Engineer: What surface does this nanobody cover on its target, an anti-sigma factor antagonist from Bacillota?

Target: MTSNFIVENNLVTVTLTGSIYVEDAAGLREQLIGYIDEGYSRFLINVARVDYIDSSGLGVLVAIHKRAVQSNGKVIIKGLTGVVKELFELTRLNKVFELQ

Starting nanobody: QVQLVESGGGMVQPGGSLRLSCAASGFIFGIIAMSWVRRAPGKGPEWVSTILVRRGSTSYADSVKGRFTISRDNAKNTLYLQMNSLKPEDTALYYCATLQLIEGEFHDHWGQGTQVTVSS

Analyst: It covers a largely hydrophobic helical patch, including target Val83, Leu87, Leu90 and Leu93, alongside acidic Glu86 and Glu89, polar Ser55, and loops bearing Tyr21, Tyr52 and Asp54. Numbering is sequential along each chain, not by antibody convention. All structures and binding effects here are computed, with nothing measured.

Engineer: Would the Ile32Phe+Asp108Thr mutant be preferred over the starting design?

Analyst: No, the start is predicted to bind far better. There, CDR1's Ile32 rests against target Leu87, and CDR3's Asp108 hydrogen-bonds to target Ser55. The mutant cannot be placed reliably, so neither mutation can be singled out.

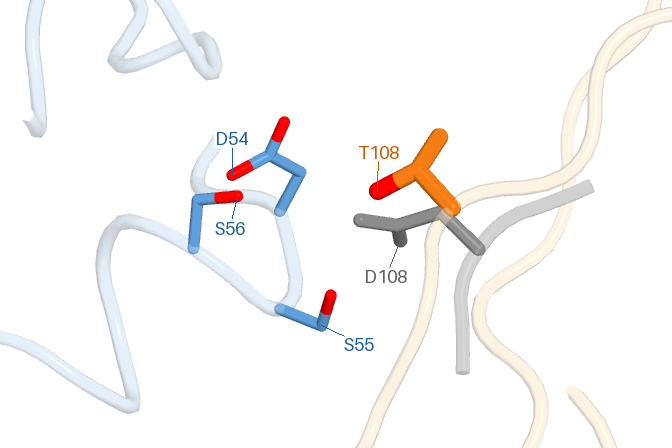
Asp108Thr overlaid on the earlier pose, with the old side chain gray, the new orange, and target Asp54, Ser55 and Ser56 blue. These views use one predicted model apiece and draw its polar contacts as dashes; the discussion ignores those that don't recur across predictions.

Engineer: Would Phe29Ser+Ile102Tyr help or hurt the interaction?

Analyst: Neither, really, by prediction. These CDR1 and CDR3 positions make no lasting target contact before or after, which probably explains the tolerance despite some contact shifts elsewhere. The start remains the running best.

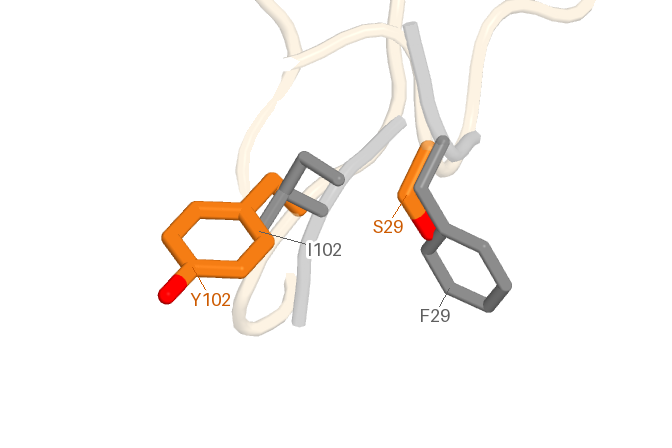
Phe29Ser+Ile102Tyr, with no target residue close enough to draw.

Engineer: Might Ser57Arg+Asp108Tyr bind more poorly?

Analyst: Yes, far poorer binding is expected. CDR2's Ser57 and CDR3's Asp108 hydrogen-bond to target Glu86 and Ser55, respectively. Bulky replacements may disrupt both sites, though no dependable structure emerges to show it.

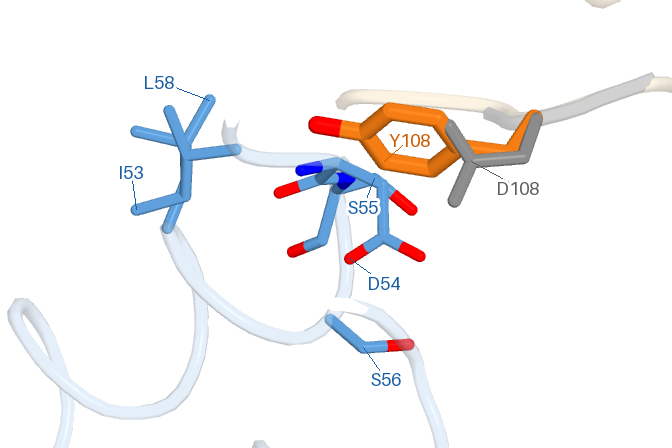
Asp108Tyr overlaid on the earlier pose near target Asp54, Ser55 and Leu58.

Engineer: Is binding enhanced by His107Phe+Asp108Ser?

Analyst: Yes, predicted binding is enhanced, and this becomes the running best. Binder Asp108 sits near target Asp54, another negative charge. Serine removes that pairing, keeps the hydrogen bonds to target Ser55 and adds one through its own backbone. Binder Leu99 also gains contact with target Leu58. Binder residue 107 only grazes target Ser55 either way, so serine is the likelier cause, though the mutations come together.

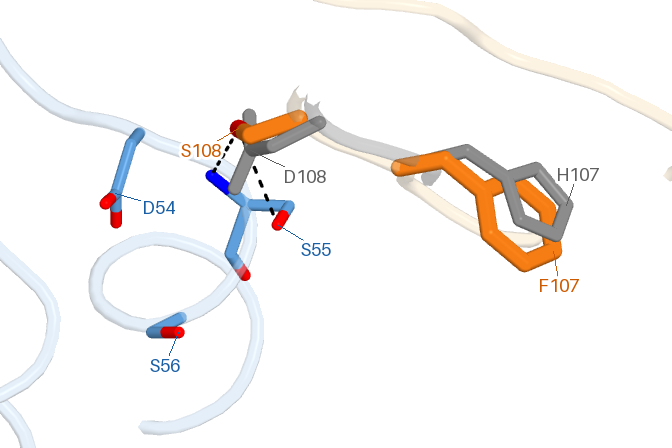
His107Phe+Asp108Ser beside target Asp54, Ser55 and Ser56.

Engineer: Is Ala33Ser+Ser108Arg worth synthesizing for tighter binding?

Analyst: No, it is predicted to bind far worse. CDR1's Ala33 only brushes target Leu87, while binder Ser108 bonds to target Ser55. Arginine could complement target Asp54 in charge but may be too large; the mutant's placement is too uncertain to tell.

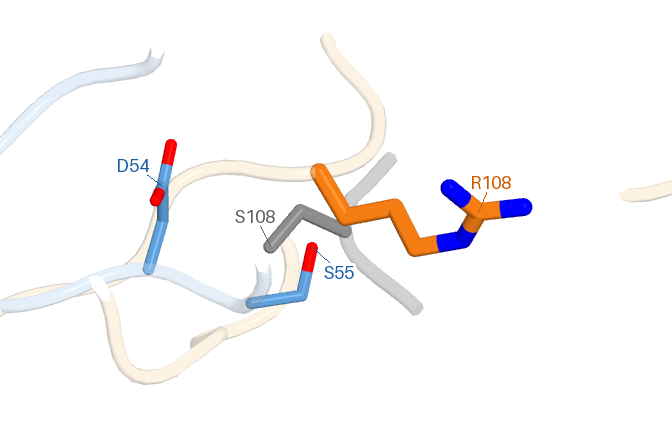
Ser108Arg overlaid on the earlier pose near target Asp54 and Ser55.

Engineer: Would Leu52Pro+Arg55Lys be preferred over the running best?

Analyst: No, the running best is expected to bind far better. In its CDR2, Leu52 lies against target Val83, Glu86 and Leu87, and Arg55 forms salt bridges with target Glu86 and Glu89. Lysine keeps the charge, while proline may distort the backbone, but no trustworthy complex settles the cause.

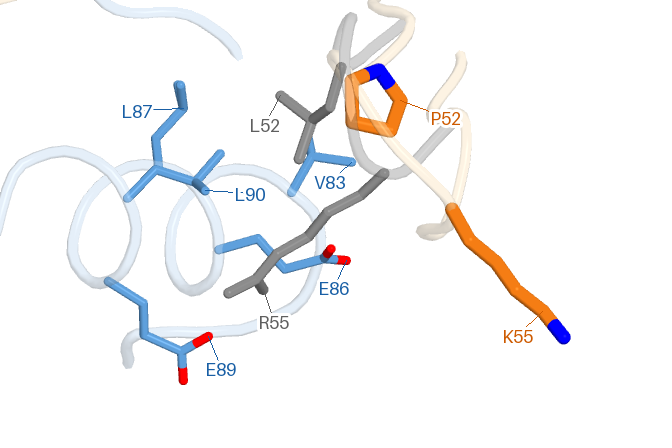
Leu52Pro+Arg55Lys overlaid on the earlier pose near target Val83, Glu86, Leu87 and Glu89.

Engineer: Would Leu101Ile+Phe106Leu help or hurt?

Analyst: Hurt, according to the prediction. In CDR3, isoleucine preserves residue 101's contact with target Thr91, but leucine at 106 loses the ring's reach to target Leu93. Binder Leu99 also leaves target Leu58, suggesting a less well filled hydrophobic patch.

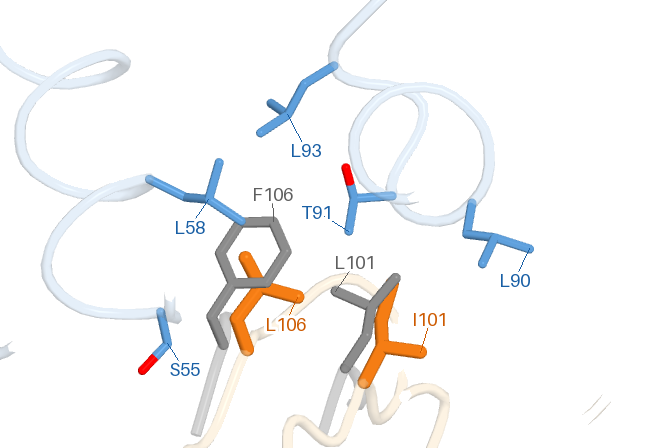
Leu101Ile+Phe106Leu beside target Ser55, Leu58, Thr91 and Leu93.

Engineer: Might Ser35Thr+Ser108Met bind more poorly?

Analyst: Yes, much poorer binding is expected. CDR1's Ser35 nestles against target Tyr52, and binder Ser108 bonds to target Ser55. Both replacements add bulk, and methionine lacks a hydroxyl. Either could matter, as the new contacts are uncertain.

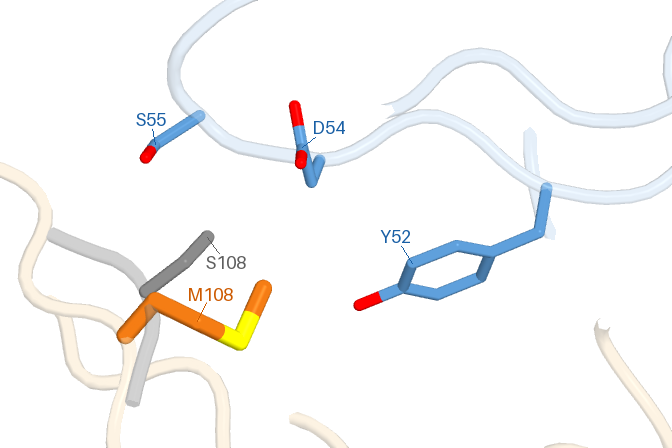
Ser108Met beside target Tyr52, Asp54 and Ser55.

Engineer: Is binding enhanced by Arg55Phe+Phe106Leu?

Analyst: No, predicted binding is greatly diminished. Binder Phe55 makes no stable contact, forfeiting arginine's salt bridges and its packing against target Leu90. Binder Leu106 again misses target Leu93. The lost charge pairing plausibly explains why this fares worse than the earlier mutant carrying Phe106Leu.

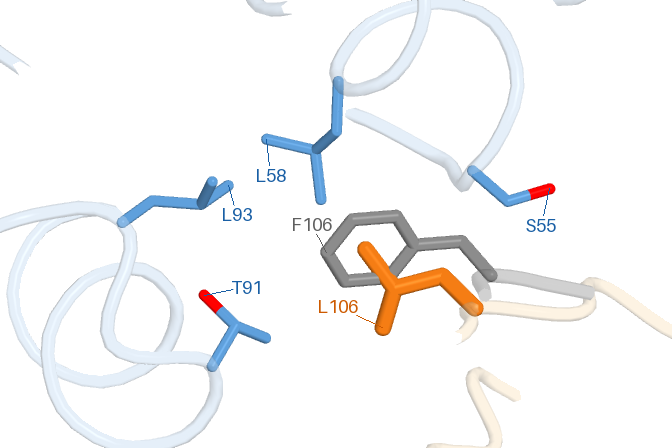
Phe106Leu beside target Ser55, Leu58, Thr91 and Leu93.

Engineer: Is Ile32Gln+Arg55Tyr worth making for tighter binding?

Analyst: No, weaker binding is predicted. Binder Gln32 only skims target Leu87, where isoleucine packs, and binder Tyr55 grazes target Leu90 without replacing the salt bridges. Both hydrophobic fit and charge pairing seem to suffer.

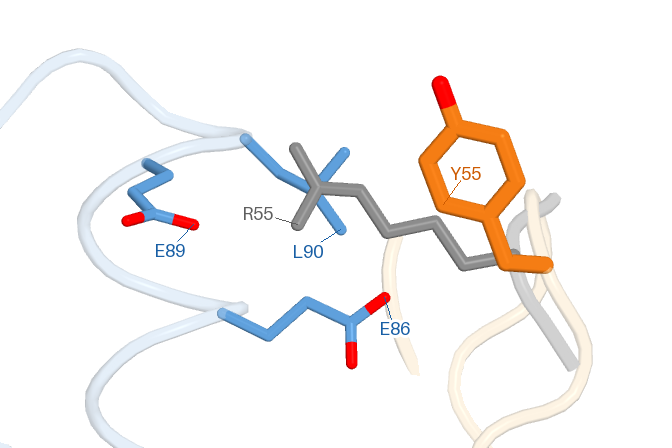
Arg55Tyr beside target Glu86, Glu89 and Leu90.

Engineer: Would Arg55Tyr+Ser108Tyr be preferred for engaging the target?

Analyst: No, the running best is predicted to bind far better. The mutant has no reliable docked arrangement. Presumably it suffers from losing the positive charge facing the target's glutamates, from crowding target Ser55 with a ring, or both.

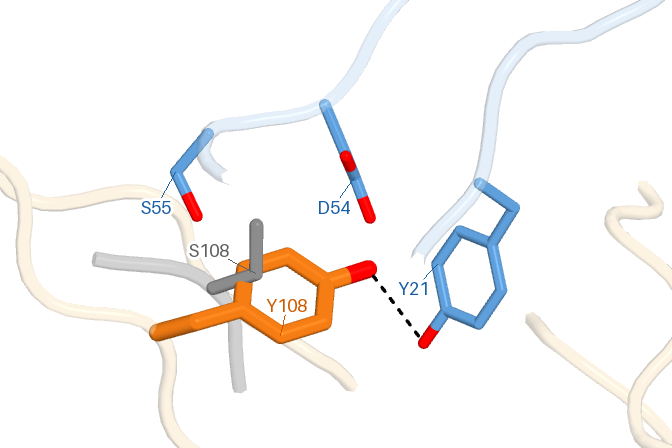
Ser108Tyr beside target Tyr21, Asp54 and Ser55.

Engineer: Would Leu52His+Thr58Leu help or hurt?

Analyst: It is expected to hurt badly. In CDR2, Thr58 hardly reaches target Val83, whereas Leu52 sits against it and target Leu87. A polar histidine may suit those hydrophobic neighbors poorly, but the mutant's contacts remain unresolved.

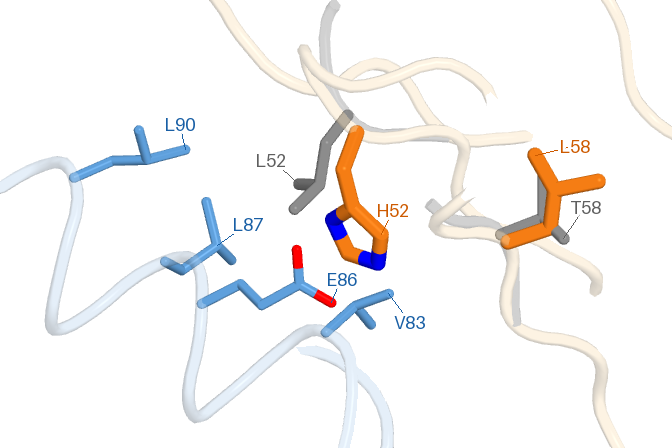
Leu52His+Thr58Leu overlaid on the earlier pose near target Val83, Glu86 and Leu87.

Engineer: Might Arg55His+Ser57Met bind more poorly?

Analyst: Yes, poorer binding is expected. Binder His55 still meets target Leu90 but makes no salt bridges. Binder Met57 trades serine's hydrogen bond to target Glu86 for packing against it and target Val83. The added packing apparently cannot repay the lost polar interactions.

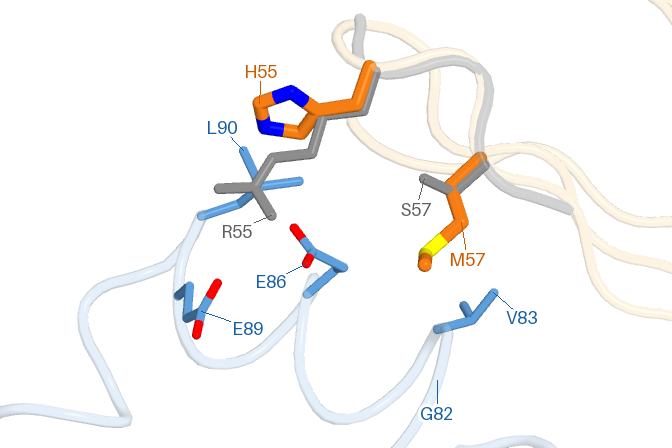
Arg55His+Ser57Met beside target Val83, Glu86, Glu89 and Leu90.

Engineer: Is binding enhanced by Leu52Val+Phe106Trp?

Analyst: No, modelled binding is diminished. The binder's shorter Val52 loses target Leu87. Its Trp106 reaches target Gly59 and Val62 and hydrogen-bonds to the backbone of target Ser55, but gives up target Thr91. Framework Trp47 also loses its backbone bond to target Tyr21. The losses seem to outweigh the gains, though contacts alone don't show why.

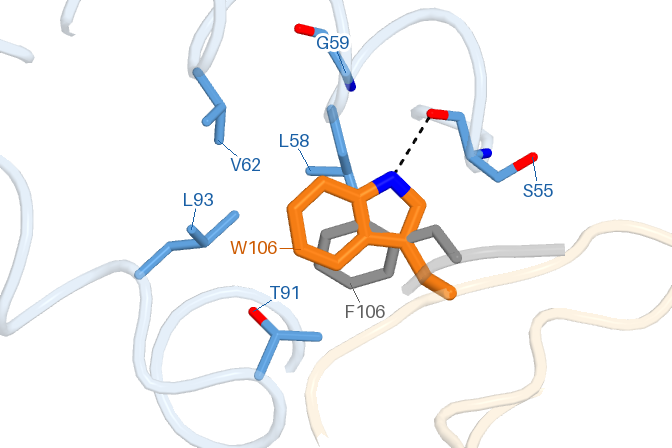
Phe106Trp beside target Ser55, Gly59, Val62, Thr91 and Leu93.

Engineer: Is Leu52Tyr+Ser57Ala worth synthesizing for tighter binding?

Analyst: No, much weaker binding is predicted. Alanine cannot make serine's side-chain bond to target Glu86, and tyrosine may crowd leucine's site by target Val83 and Leu87. Without a credible pose, that remains inference.

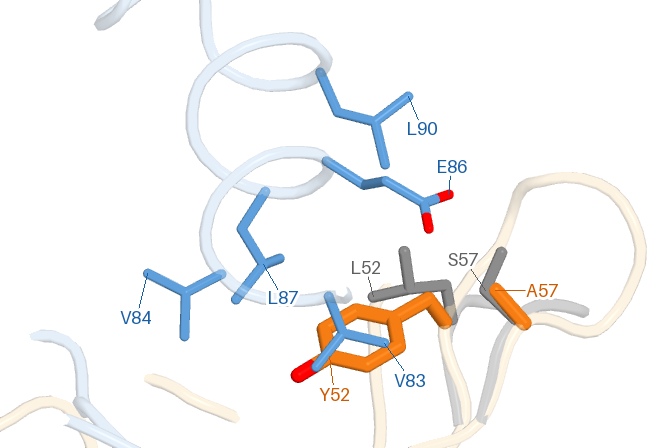
Leu52Tyr+Ser57Ala overlaid on the earlier pose near target Val83, Glu86 and Leu87.

Engineer: Would Ile28Thr+Leu101Gln be preferred over the running best?

Analyst: Yes, it is predicted to bind better, and both mutations carry forward. CDR3's Gln101 keeps leucine's packing against target Thr91 and adds a hydrogen bond to that residue's backbone. CDR1's residue 28 has no persistent target contact in either form, so glutamine probably drives the gain, although no mutant isolates it.

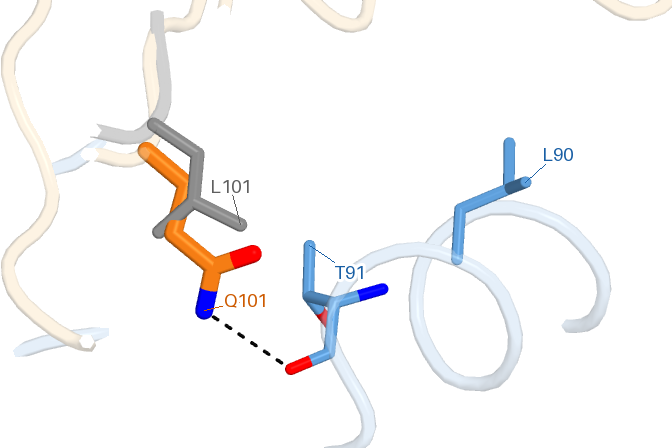
Leu101Gln beside target Leu90 and Thr91.

Engineer: Which design is best overall?

Analyst: The one carrying Ile28Thr+Leu101Gln+His107Phe+Asp108Ser. It is predicted to bind far better than the start, with a confidently modelled interface.

Its sequence: QVQLVESGGGMVQPGGSLRLSCAASGFTFGIIAMSWVRRAPGKGPEWVSTILVRRGSTSYADSVKGRFTISRDNAKNTLYLQMNSLKPEDTALYYCATLQQIEGEFFSHWGQGTQVTVSS

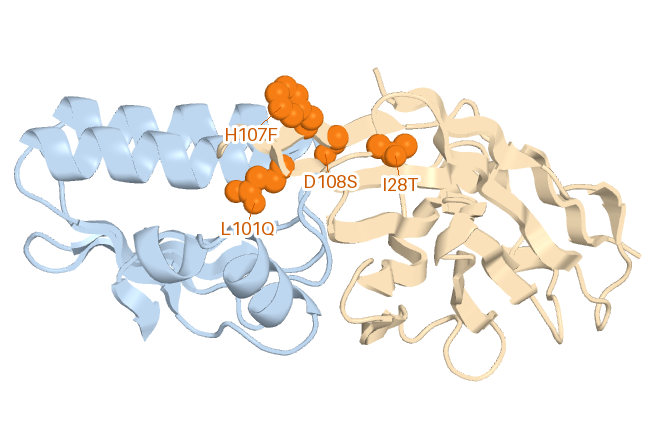
The whole final complex, with the target pale blue, the binder pale orange and side chains differing from the start as orange spheres.

Engineer: What does this target want from a binder?

Analyst: In CDR3, the predictions favor a small, neutral serine at 108 bonding to target Ser55, phenylalanine at 106 spanning target Leu58, Thr91 and Leu93, and glutamine at 101 reaching target Thr91's backbone. In CDR2, they favor leucine at 52 against target Val83, arginine at 55 pairing with target Glu86 and Glu89, and serine at 57 bonding to target Glu86. Hydrophobic binder Ile32 and Leu99 cover target Leu87. Binder Ser35 and the unvaried framework residues Val37, Pro45, Trp47 and Trp110 cover the target's loop tyrosines.

The predictions disfavor acidic, branched or bulky side chains at binder position 108, losing the charge at 55, and replacing the binder's Leu52, Ser57 or Phe106. Because the mutations come in pairs, each preference is an inference.